The target is a co-chaperone DjlA N-terminal domain-containing protein from unclassified Elusimicrobiota.

Target sequence: MEEKHIETPADAVMAVAVLAVQSDGQIQEAELDRLAALANINPLFEAVADKRAYVQGIVALVGGQPPETVLSKAYRMLPSHLRESAYAWAAELVETDDKVTDAERAFMEKLRRALDISEPFKKQVSSMMAILKRR

Starting minibinder sequence: MSLSEVLRRLGARSVIMRTRDGLIYFIEAFDLTEEDKRDLYEAFEELRRETGLPIFVVIRVRRR

A model of the two together, with the target as the first chain:
Amino acid sequence: MEEKHIETPADAVMAVAVLAVQSDGQIQEAELDRLAALANINPLFEAVADKRAYVQGIVALVGGQPPETVLSKAYRMLPSHLRESAYAWAAELVETDDKVTDAERAFMEKLRRALDISEPFKKQVSSMMAILKRR
Amino acid sequence: MSLSEVLRRLGARSVIMRTRDGLIYFIEAFDLTEEDKRDLYEAFEELRRETGLPIFVVIRVRRR
Repeated sequence: MEEKHIETPADAVMAVAVLAVQSDGQIQEAELDRLAALANINPLFEAVADKRAYVQGIVALVGGQPPETVLSKAYRMLPSHLRESAYAWAAELVETDDKVTDAERAFMEKLRRALDISEPFKKQVSSMMAILKRR
Repeated sequence: MSLSEVLRRLGARSVIMRTRDGLIYFIEAFDLTEEDKRDLYEAFEELRRETGLPIFVVIRVRRR
């Protein structure tokens, strides 16, 4: 490991995303590709040249410390709107085939508390995702 | 090209949510090429510059 640390808000948001993907098991190549593709679209990650290598570095960083430590660092690094954004992204990431496992649900509640996300905001996220699923 | 025009060309659906100081776009799209992703990035950058607001994107890409 190159001793990477959570140094920027972008690092913190990606670290939360990695934890969300890992909440139901080990992150797979397809999930790495997905995170990198999403980083290419979000202006938050504009300074990152190689998104795939970046995501791999964040995976290593997250794996090197307890999840609670990662979430505490993210809370301190992120302004409130990015705490909310990270939560919303995690909520979308944990949903597989329109379902959320018990492990993923437990992670999301831990995340909500760690990032100080309000219950009304949680409900809004769920509502937005439900609107997109409606056919 | 504006974000609305890019999303329409892609056949994508979106909903917009306010955060405390910015916006989150939730997007469902299909079969995005690398050029499509670049077009989306540029449209979001333009929107951020025009509004002065932080913009975050949550996107799910599905296959047809």

All structures and outcomes described here are predictions from a structural model, plausible but not verified by experiment.

## Trial 1: R62

The first mutation, R62→Q, removed a binder arginine lying near the target's like-charged R135. The variant came out behind in the prediction, so the starting sequence remained the working design. Q62 made no lasting contact, and the contacts do not explain why relieving an apparent repulsion hurt.

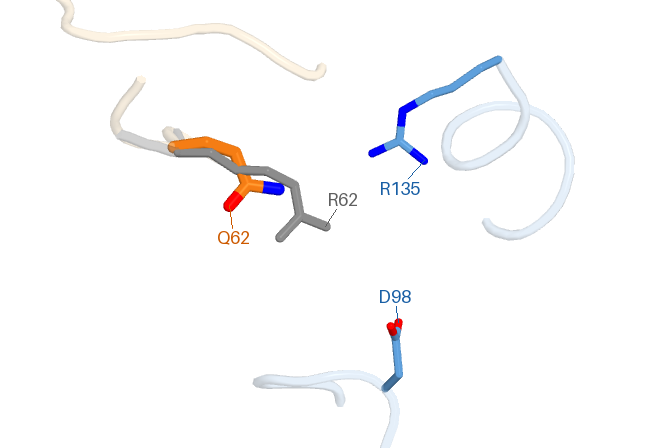
R62→Q beside target D98 and R135, with the old side chain gray, the new one orange and target residues blue. In every panel, a dashed line is a polar contact in that particular model; some don't hold up in repeat predictions, and the text doesn't count them.

## Trial 2: R18, R60 and R62

R18→W, R60→P and R62→E replaced three binder arginines. R18 grazed target F121, R62 lay near target R135, and R60 formed a salt bridge with target E92 and hydrogen bonds to the target's backbone. The set was predicted to be very harmful, leaving no reliable binding arrangement. Proline cannot supply those bonds and may have distorted the third strand.

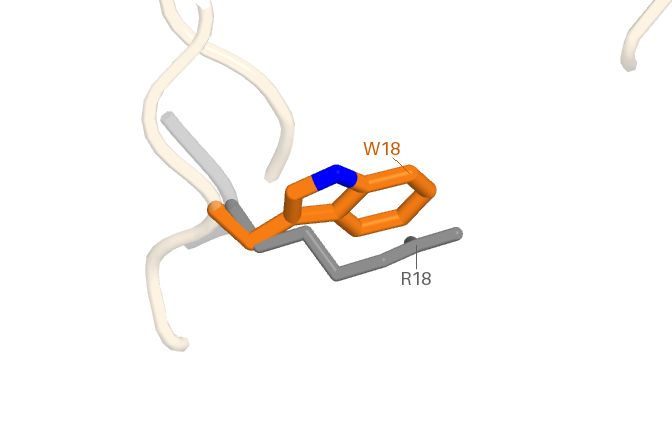
R18→W, with the variant laid onto the earlier pose and no target residue near enough to draw.

## Trial 3: T19, F26 and F44

This trial combined T19→N, F26→Q and F44→W. Binder T19 had touched target H81, E84 and F121; F26 had rested against target A88, V125, M128 and M129; and F44 had met target I41 and P43. The variant fell far behind in the prediction and could not be placed with confidence. Putting polar glutamine against a hydrophobic patch was one plausible cause.

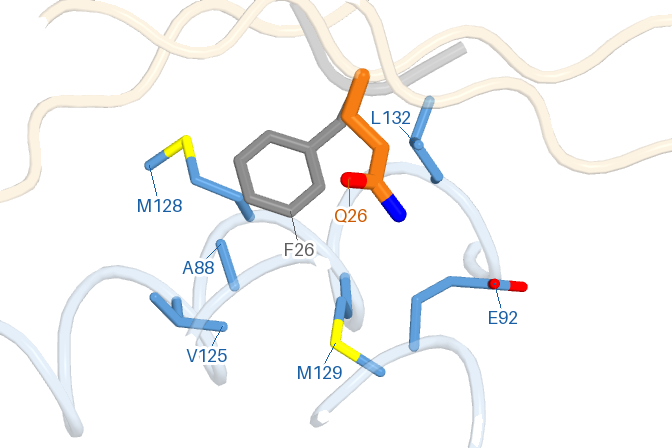
F26→Q, laid onto the earlier pose, among target A88, V125, M128 and M129.

## Trial 4: V15, Y41 and R62

V15→I and Y41→E accompanied a repeat of R62→Q. Binder V15 lay against target M128, I131 and L132, while Y41, on the second helix, covered target I41 and P43 and hydrogen-bonded to target E46. The prediction put this variant far behind. I15 kept valine's partners, but E41 retained only target I41. Trading an aromatic ring for a negative charge near target E46 probably contributed.

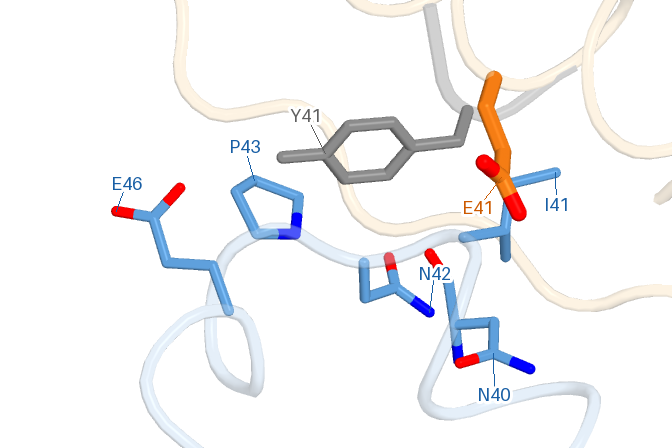
Y41→E beside target I41, P43 and E46.

## Trial 5: F56

F56→L changed a third-strand residue that nestled among target V13, N42, L44, S85 and W89. This single mutation was predicted to be very harmful, and no dependable complex emerged. Leucine is hydrophobic too, so the site probably needed the size and flat face of the aromatic ring.

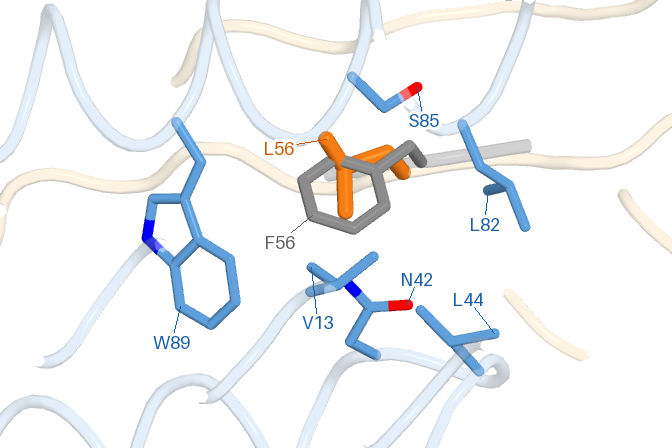
F56→L among target V13, N42, L44, S85 and W89.

## Trial 6: V15, P54, V57 and R60

The mutations were V15→L, P54→I, V57→S and R60→H. Binder V15 sat by target M128, P54 touched target H81, V57 made a backbone hydrogen bond to target N42, and R60 paired with target E92. Together they came out far behind in the prediction. L15 and I54 preserved their contacts, but S57 lost its bond, and H60 hydrogen-bonded to target E92 without a salt bridge. A looser third strand was the likely problem.

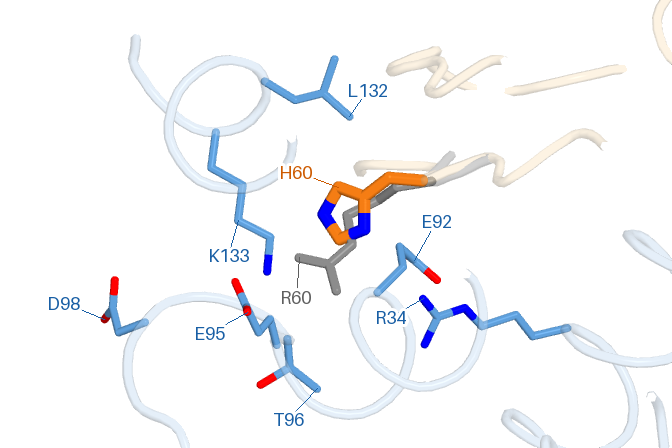
R60→H near target E92, E95 and D98.

## Trial 7: E28

E28→Y replaced a second-strand glutamate that only brushed target L132 and R135. It was predicted to be harmless but no improvement, and was not kept. Y28 settled against target L132 and K133, and binder R60 and R62 gained salt bridges to target D98. Lost packing around target L38, I41 and P43 may have offset these gains.

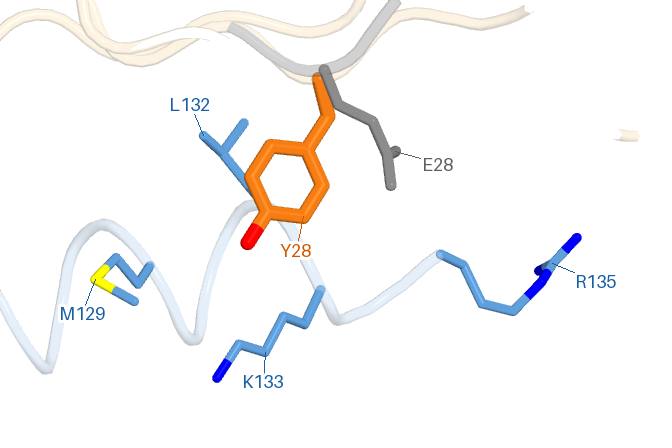
E28→Y beside target L132, K133 and R135.

## Trial 8: V15, F44 and I55

V15→I returned, facing target M128, I131 and L132, alongside F44→L and I55→M. Binder F44 had leaned on target I41 and P43, while I55 scarcely reached target P43. The combination was predicted to do great harm. I15 again held its partners, but L44 made only glancing contact and M55 had no steady partner. The smaller side chain at 44 may have left the helix poorly seated.

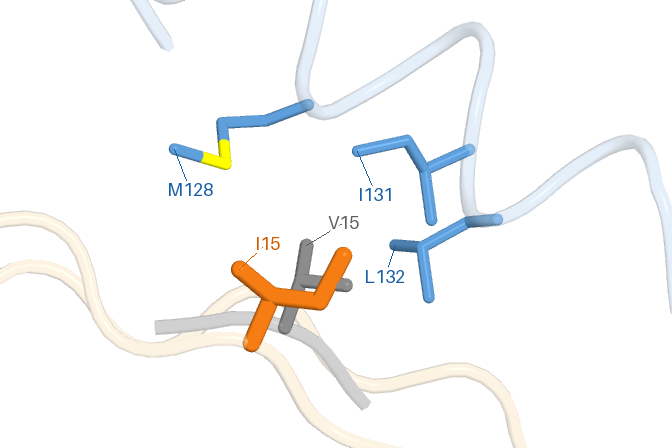
V15→I against target M128, I131 and L132.

## Trial 9: Y41

Y41→W enlarged the binder ring that touched target I41, P43 and E46. Tryptophan came out behind in the prediction. It lost the contact with target P43 and the hydrogen bond to target E46, and binder L40 and F44 came away from target I41. The bulkier ring apparently disturbed its neighbors' fit.

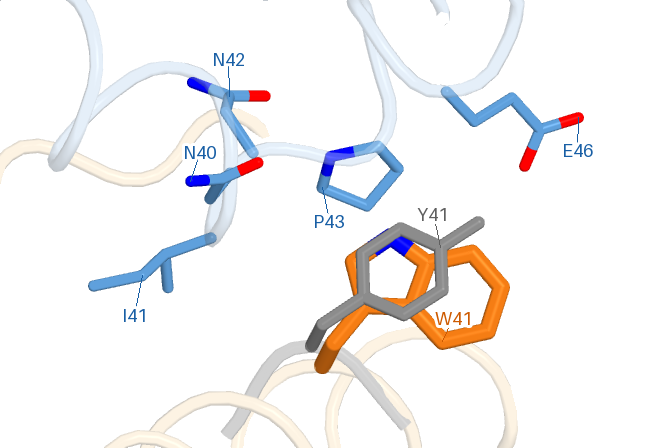
Y41→W beside target I41, P43 and E46.

## Trial 10: S14, I24, F44 and R60

S14→G, I24→A, F44→Q and R60→Y were made together. Binder S14 had skimmed target L132, I24 had touched target S85, F44 had covered target I41 and P43, and R60 had bridged to target E92. The result trailed far behind in the prediction. The binder adopted a different orientation, with A24 and Q44 disengaged and Y60 against target I41 and P43. Losing hydrophobic contacts and a charge pair at once probably undermined the original arrangement.

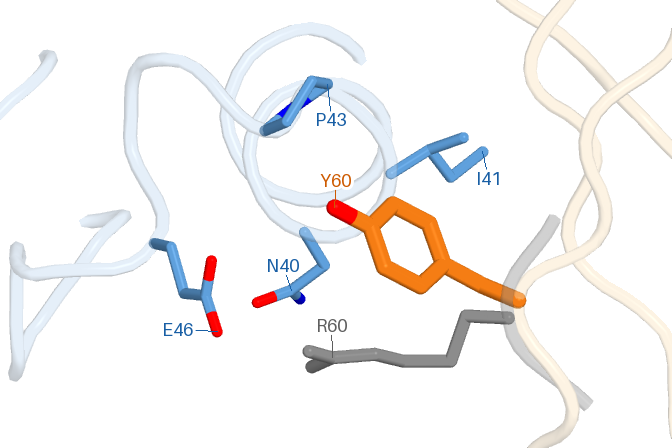
R60→Y near target I41 and P43, with the old binder laid onto the new pose.

## Trial 11: R20

R20→E reversed the charge of a loop residue joined to target E84 by a salt bridge and a backbone hydrogen bond. The variant came out about level in the prediction and was set aside. E20 kept the backbone bond and added a hydrogen bond to target S80, suggesting that this salt bridge was replaceable.

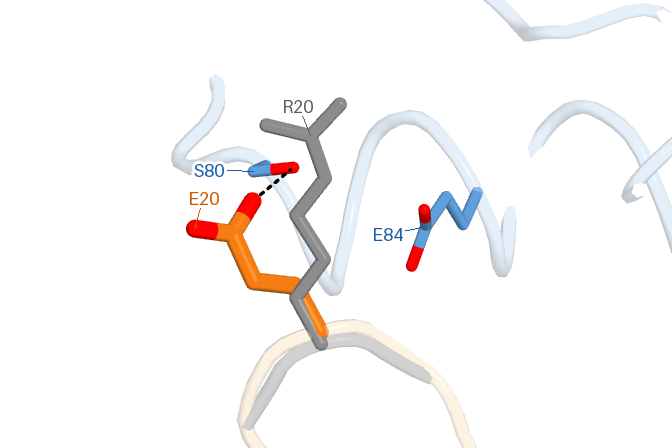
R20→E beside target S80 and E84.

## Trial 12: K37

On the binder's second helix, K37→L replaced a lysine resting against target I41. The mutation was predicted to be helpful and entered the working design. L37 itself only grazed target A37 and I41, but binder I24, R48 and V57 gained contacts with target A88, P43 and I41, respectively, as a few others lapsed. An uncharged side chain may have suited this nonpolar surface, though its direct contacts do not explain the gain.

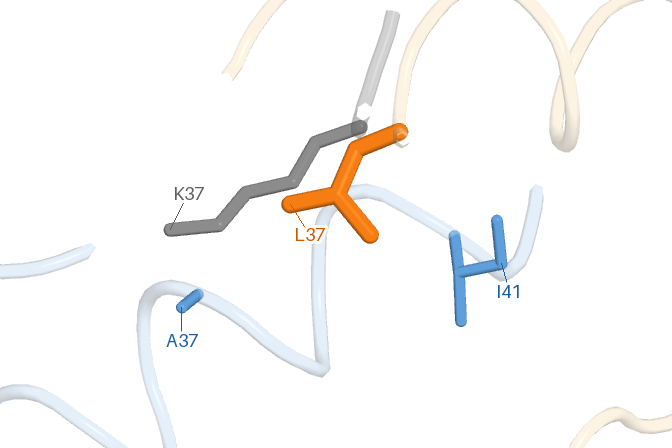
K37→L near target A37 and I41.

## Trial 13: I16, M17 and F26

I16→K, M17→K and F26→Y altered the first two strands. Binder I16 hardly reached target M128, M17 lay along target F121, Q124, V125 and M128, and F26 occupied the adjoining hydrophobic patch. The prediction placed the variant far behind the working design. K16 stayed marginal, K17 lost target F121 and V125, and Y26 left target V125 while hydrogen-bonding to the backbone of target A88. Charge on this greasy surface was probably costly.

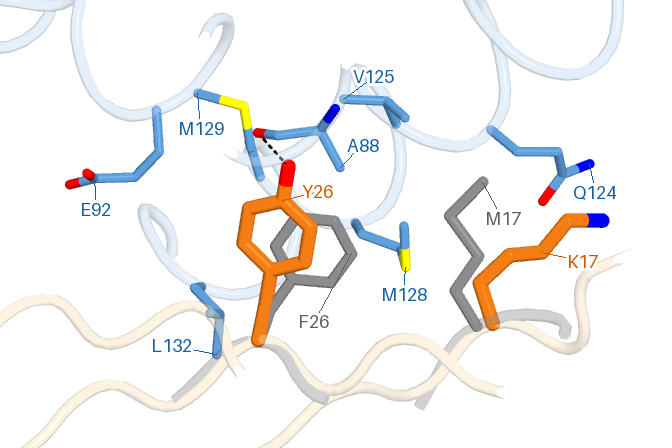
F26→Y and M17→K near target A88, Q124, V125 and M128.

## Trial 14: E45, V57, I59 and R63

Next came E45→D, V57→L, I59→R and R63→L. Binder V57 engaged target I41 and N42, and I59 touched target L38, whereas E45 merely brushed target P43 and R63 had no regular partner. These mutations were predicted to be very harmful, and the binder's placement became uncertain. Arginine facing the nonpolar target L38 was a reasonable suspect, but was never tested alone.

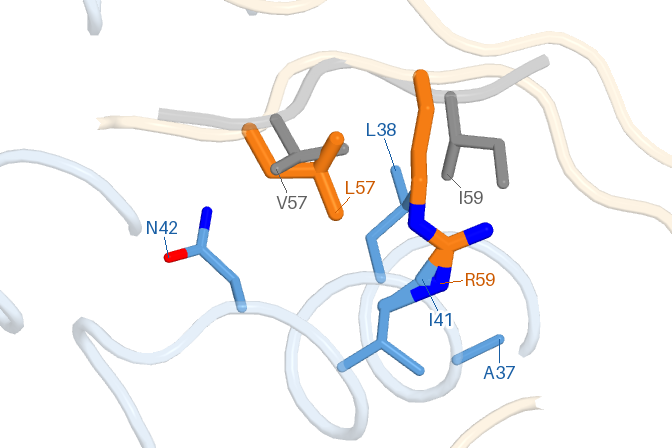
I59→R and V57→L near target L38, I41 and N42.

## Trial 15: I16, T19, V57 and I59

This variant carried I16→V, T19→L, V57→P and I59→V. In the working design, I16 grazed target M128, T19 touched only target E84, V57 met target I41 and N42, and I59 met target L38. It came out ahead in the prediction, and all four mutations were carried forward.

L19 reached target H81 and F121 as well as E84, while V16 and V59 kept their predecessors' partners. P57 sat against target I41 and N42, although the backbone hydrogen bond was gone. Broader packing by leucine may have helped, but the credit belongs to the group.

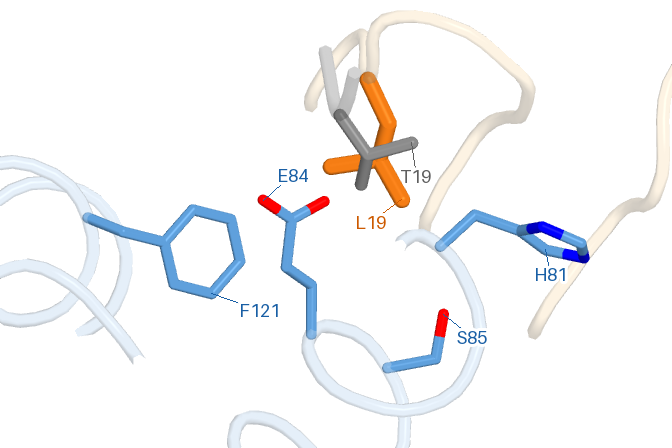
T19→L among target H81, E84, S85 and F121.

## Trial 16: R13, E28, V59 and R60

R13→W, E28→G, V59→H and R60→K were introduced together. Binder R13 hydrogen-bonded to the backbone of target I131, L132 and R134, and E28 paired with target R135. Binder V59 touched target L38, and R60 formed salt bridges with target E92, E95 and D98. The predicted harm was large, with no trustworthy binding arrangement. Neither tryptophan nor lysine reproduces arginine's spread of hydrogen-bond donors, so both networks may have failed.

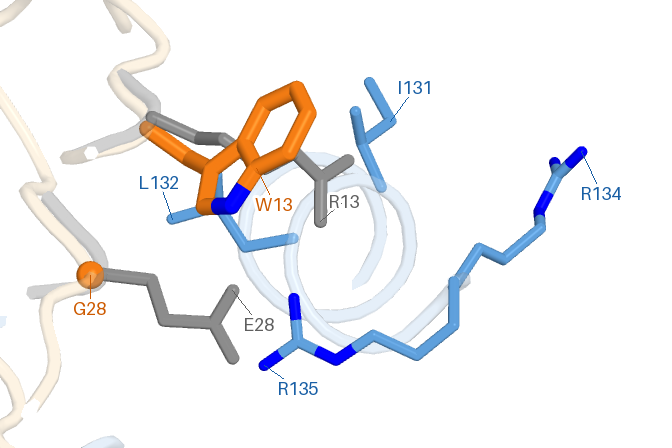
R13→W and E28→G, laid onto the earlier pose, beside target I131, L132, R134 and R135.

## Trial 17: I27, E28 and E45

I27→V was joined by two charge reversals, E28→K and E45→K. Binder I27 skimmed target L132, E28 formed a salt bridge with target R135, and E45 touched target P43 near the like-charged target E46. The trio came out ahead in the prediction and was adopted into the working design.

V27 remained peripheral, while K28 lay against target L132 and hydrogen-bonded to its backbone, despite the nearby target R135. K45 still touched target P43. Relief of the repulsion with target E46 was a plausible contributor, though no variant isolated it.

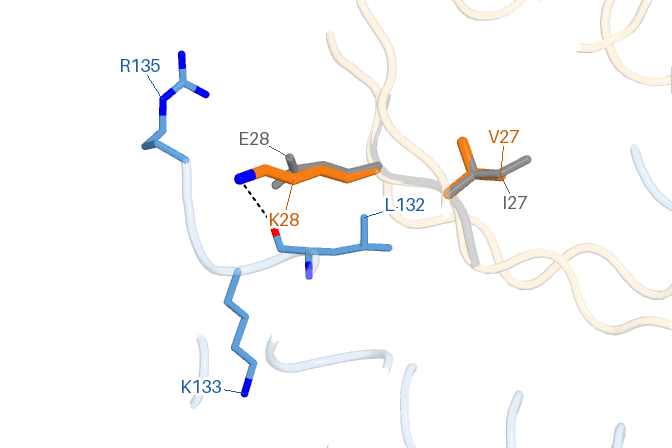
E28→K and I27→V near target L132, K133 and R135.

## Trial 18: F26, K28 and L37

F26→Y was tried with K28→E and L37→R. Binder F26 contacted target A88, V125, M128 and M129, K28 held target L132, and L37 touched target A37 and I41. The set was predicted to be harmless overall, and the working design stayed unchanged. Y26 now met target M128 and L132, E28 lost the backbone bond, and R37 kept leucine's partners. Tyrosine's acceptability here hinted that the lysines were the greater problem in trial 13.

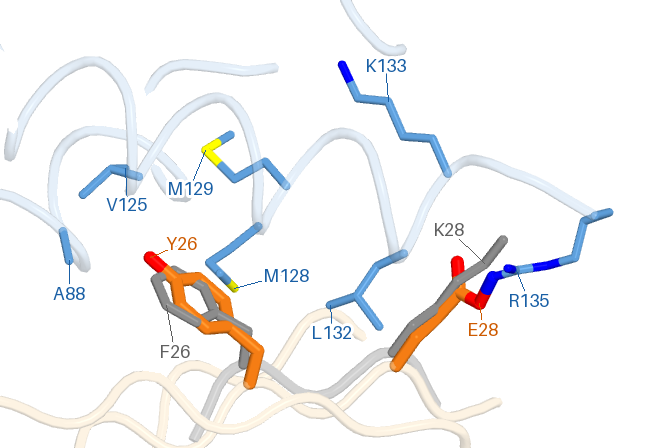
F26→Y and K28→E near target A88, M128, L132 and R135.

## Trial 19: R48

R48→Y replaced a second-helix arginine that formed a salt bridge with target E46. The mutation was predicted to be harmful and was dropped. Y48 found no steady partner, and binder L40, F44 and P57 all lost contact with target I41. The salt bridge may have helped hold this side of the binder in place.

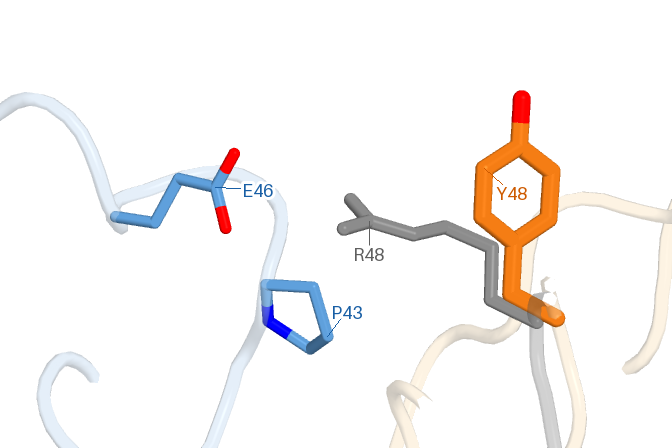
R48→Y near target P43 and E46.

## The final design

The best design was that of trial 17, carrying I16→V, T19→L, I27→V, E28→K, K37→L, E45→K, V57→P and I59→V. It came out far ahead of the start in the prediction, with a confidently modelled interface.

Final sequence: MSLSEVLRRLGARSVVMRLRDGLIYFVKAFDLTEEDLRDLYEAFKELRRETGLPIFPVVRVRRR

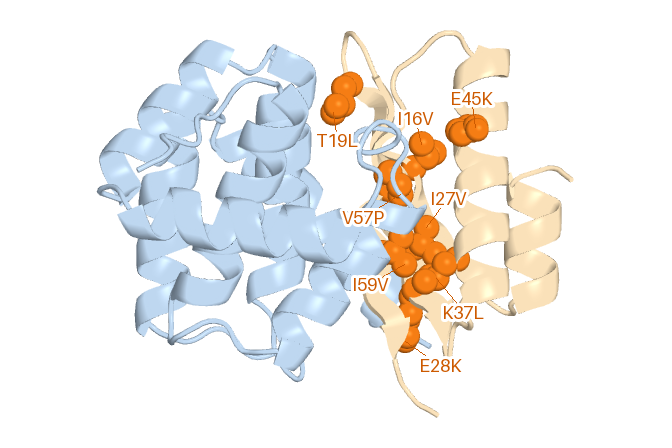
The final complex, with the target pale blue, the binder pale orange and side chains that differ from the start as orange spheres.

## What the target wants

The predictions favored a hydrophobic strand face: F56 against target V13 and W89, V58 beside target A88 and W89, and V15, M17, L19 and F26 along the target helix from F121 to L132. The evidence was clearest for F56, where even leucine was a poor substitute. Around target I41 and P43, the favored design placed aromatic Y41 and F44, nonpolar L37 and L40, and compact P57 and V59.

Among polar residues, the predictions favored R60 facing target E92, E95 and D98, with R62 beside it, R13 bonding to the target's C-terminal backbone, and positive side chains at binder positions 45 and 48 near target E46. Binder positions 20 and 28 tolerated quite different side chains.

Single mutations argued against shrinking F56, enlarging Y41, or giving up R48 or R62. Combined mutations also argued, less directly, against replacing R60 or F44 and against putting charged or strongly polar residues at binder positions 17, 26, 41 and 59.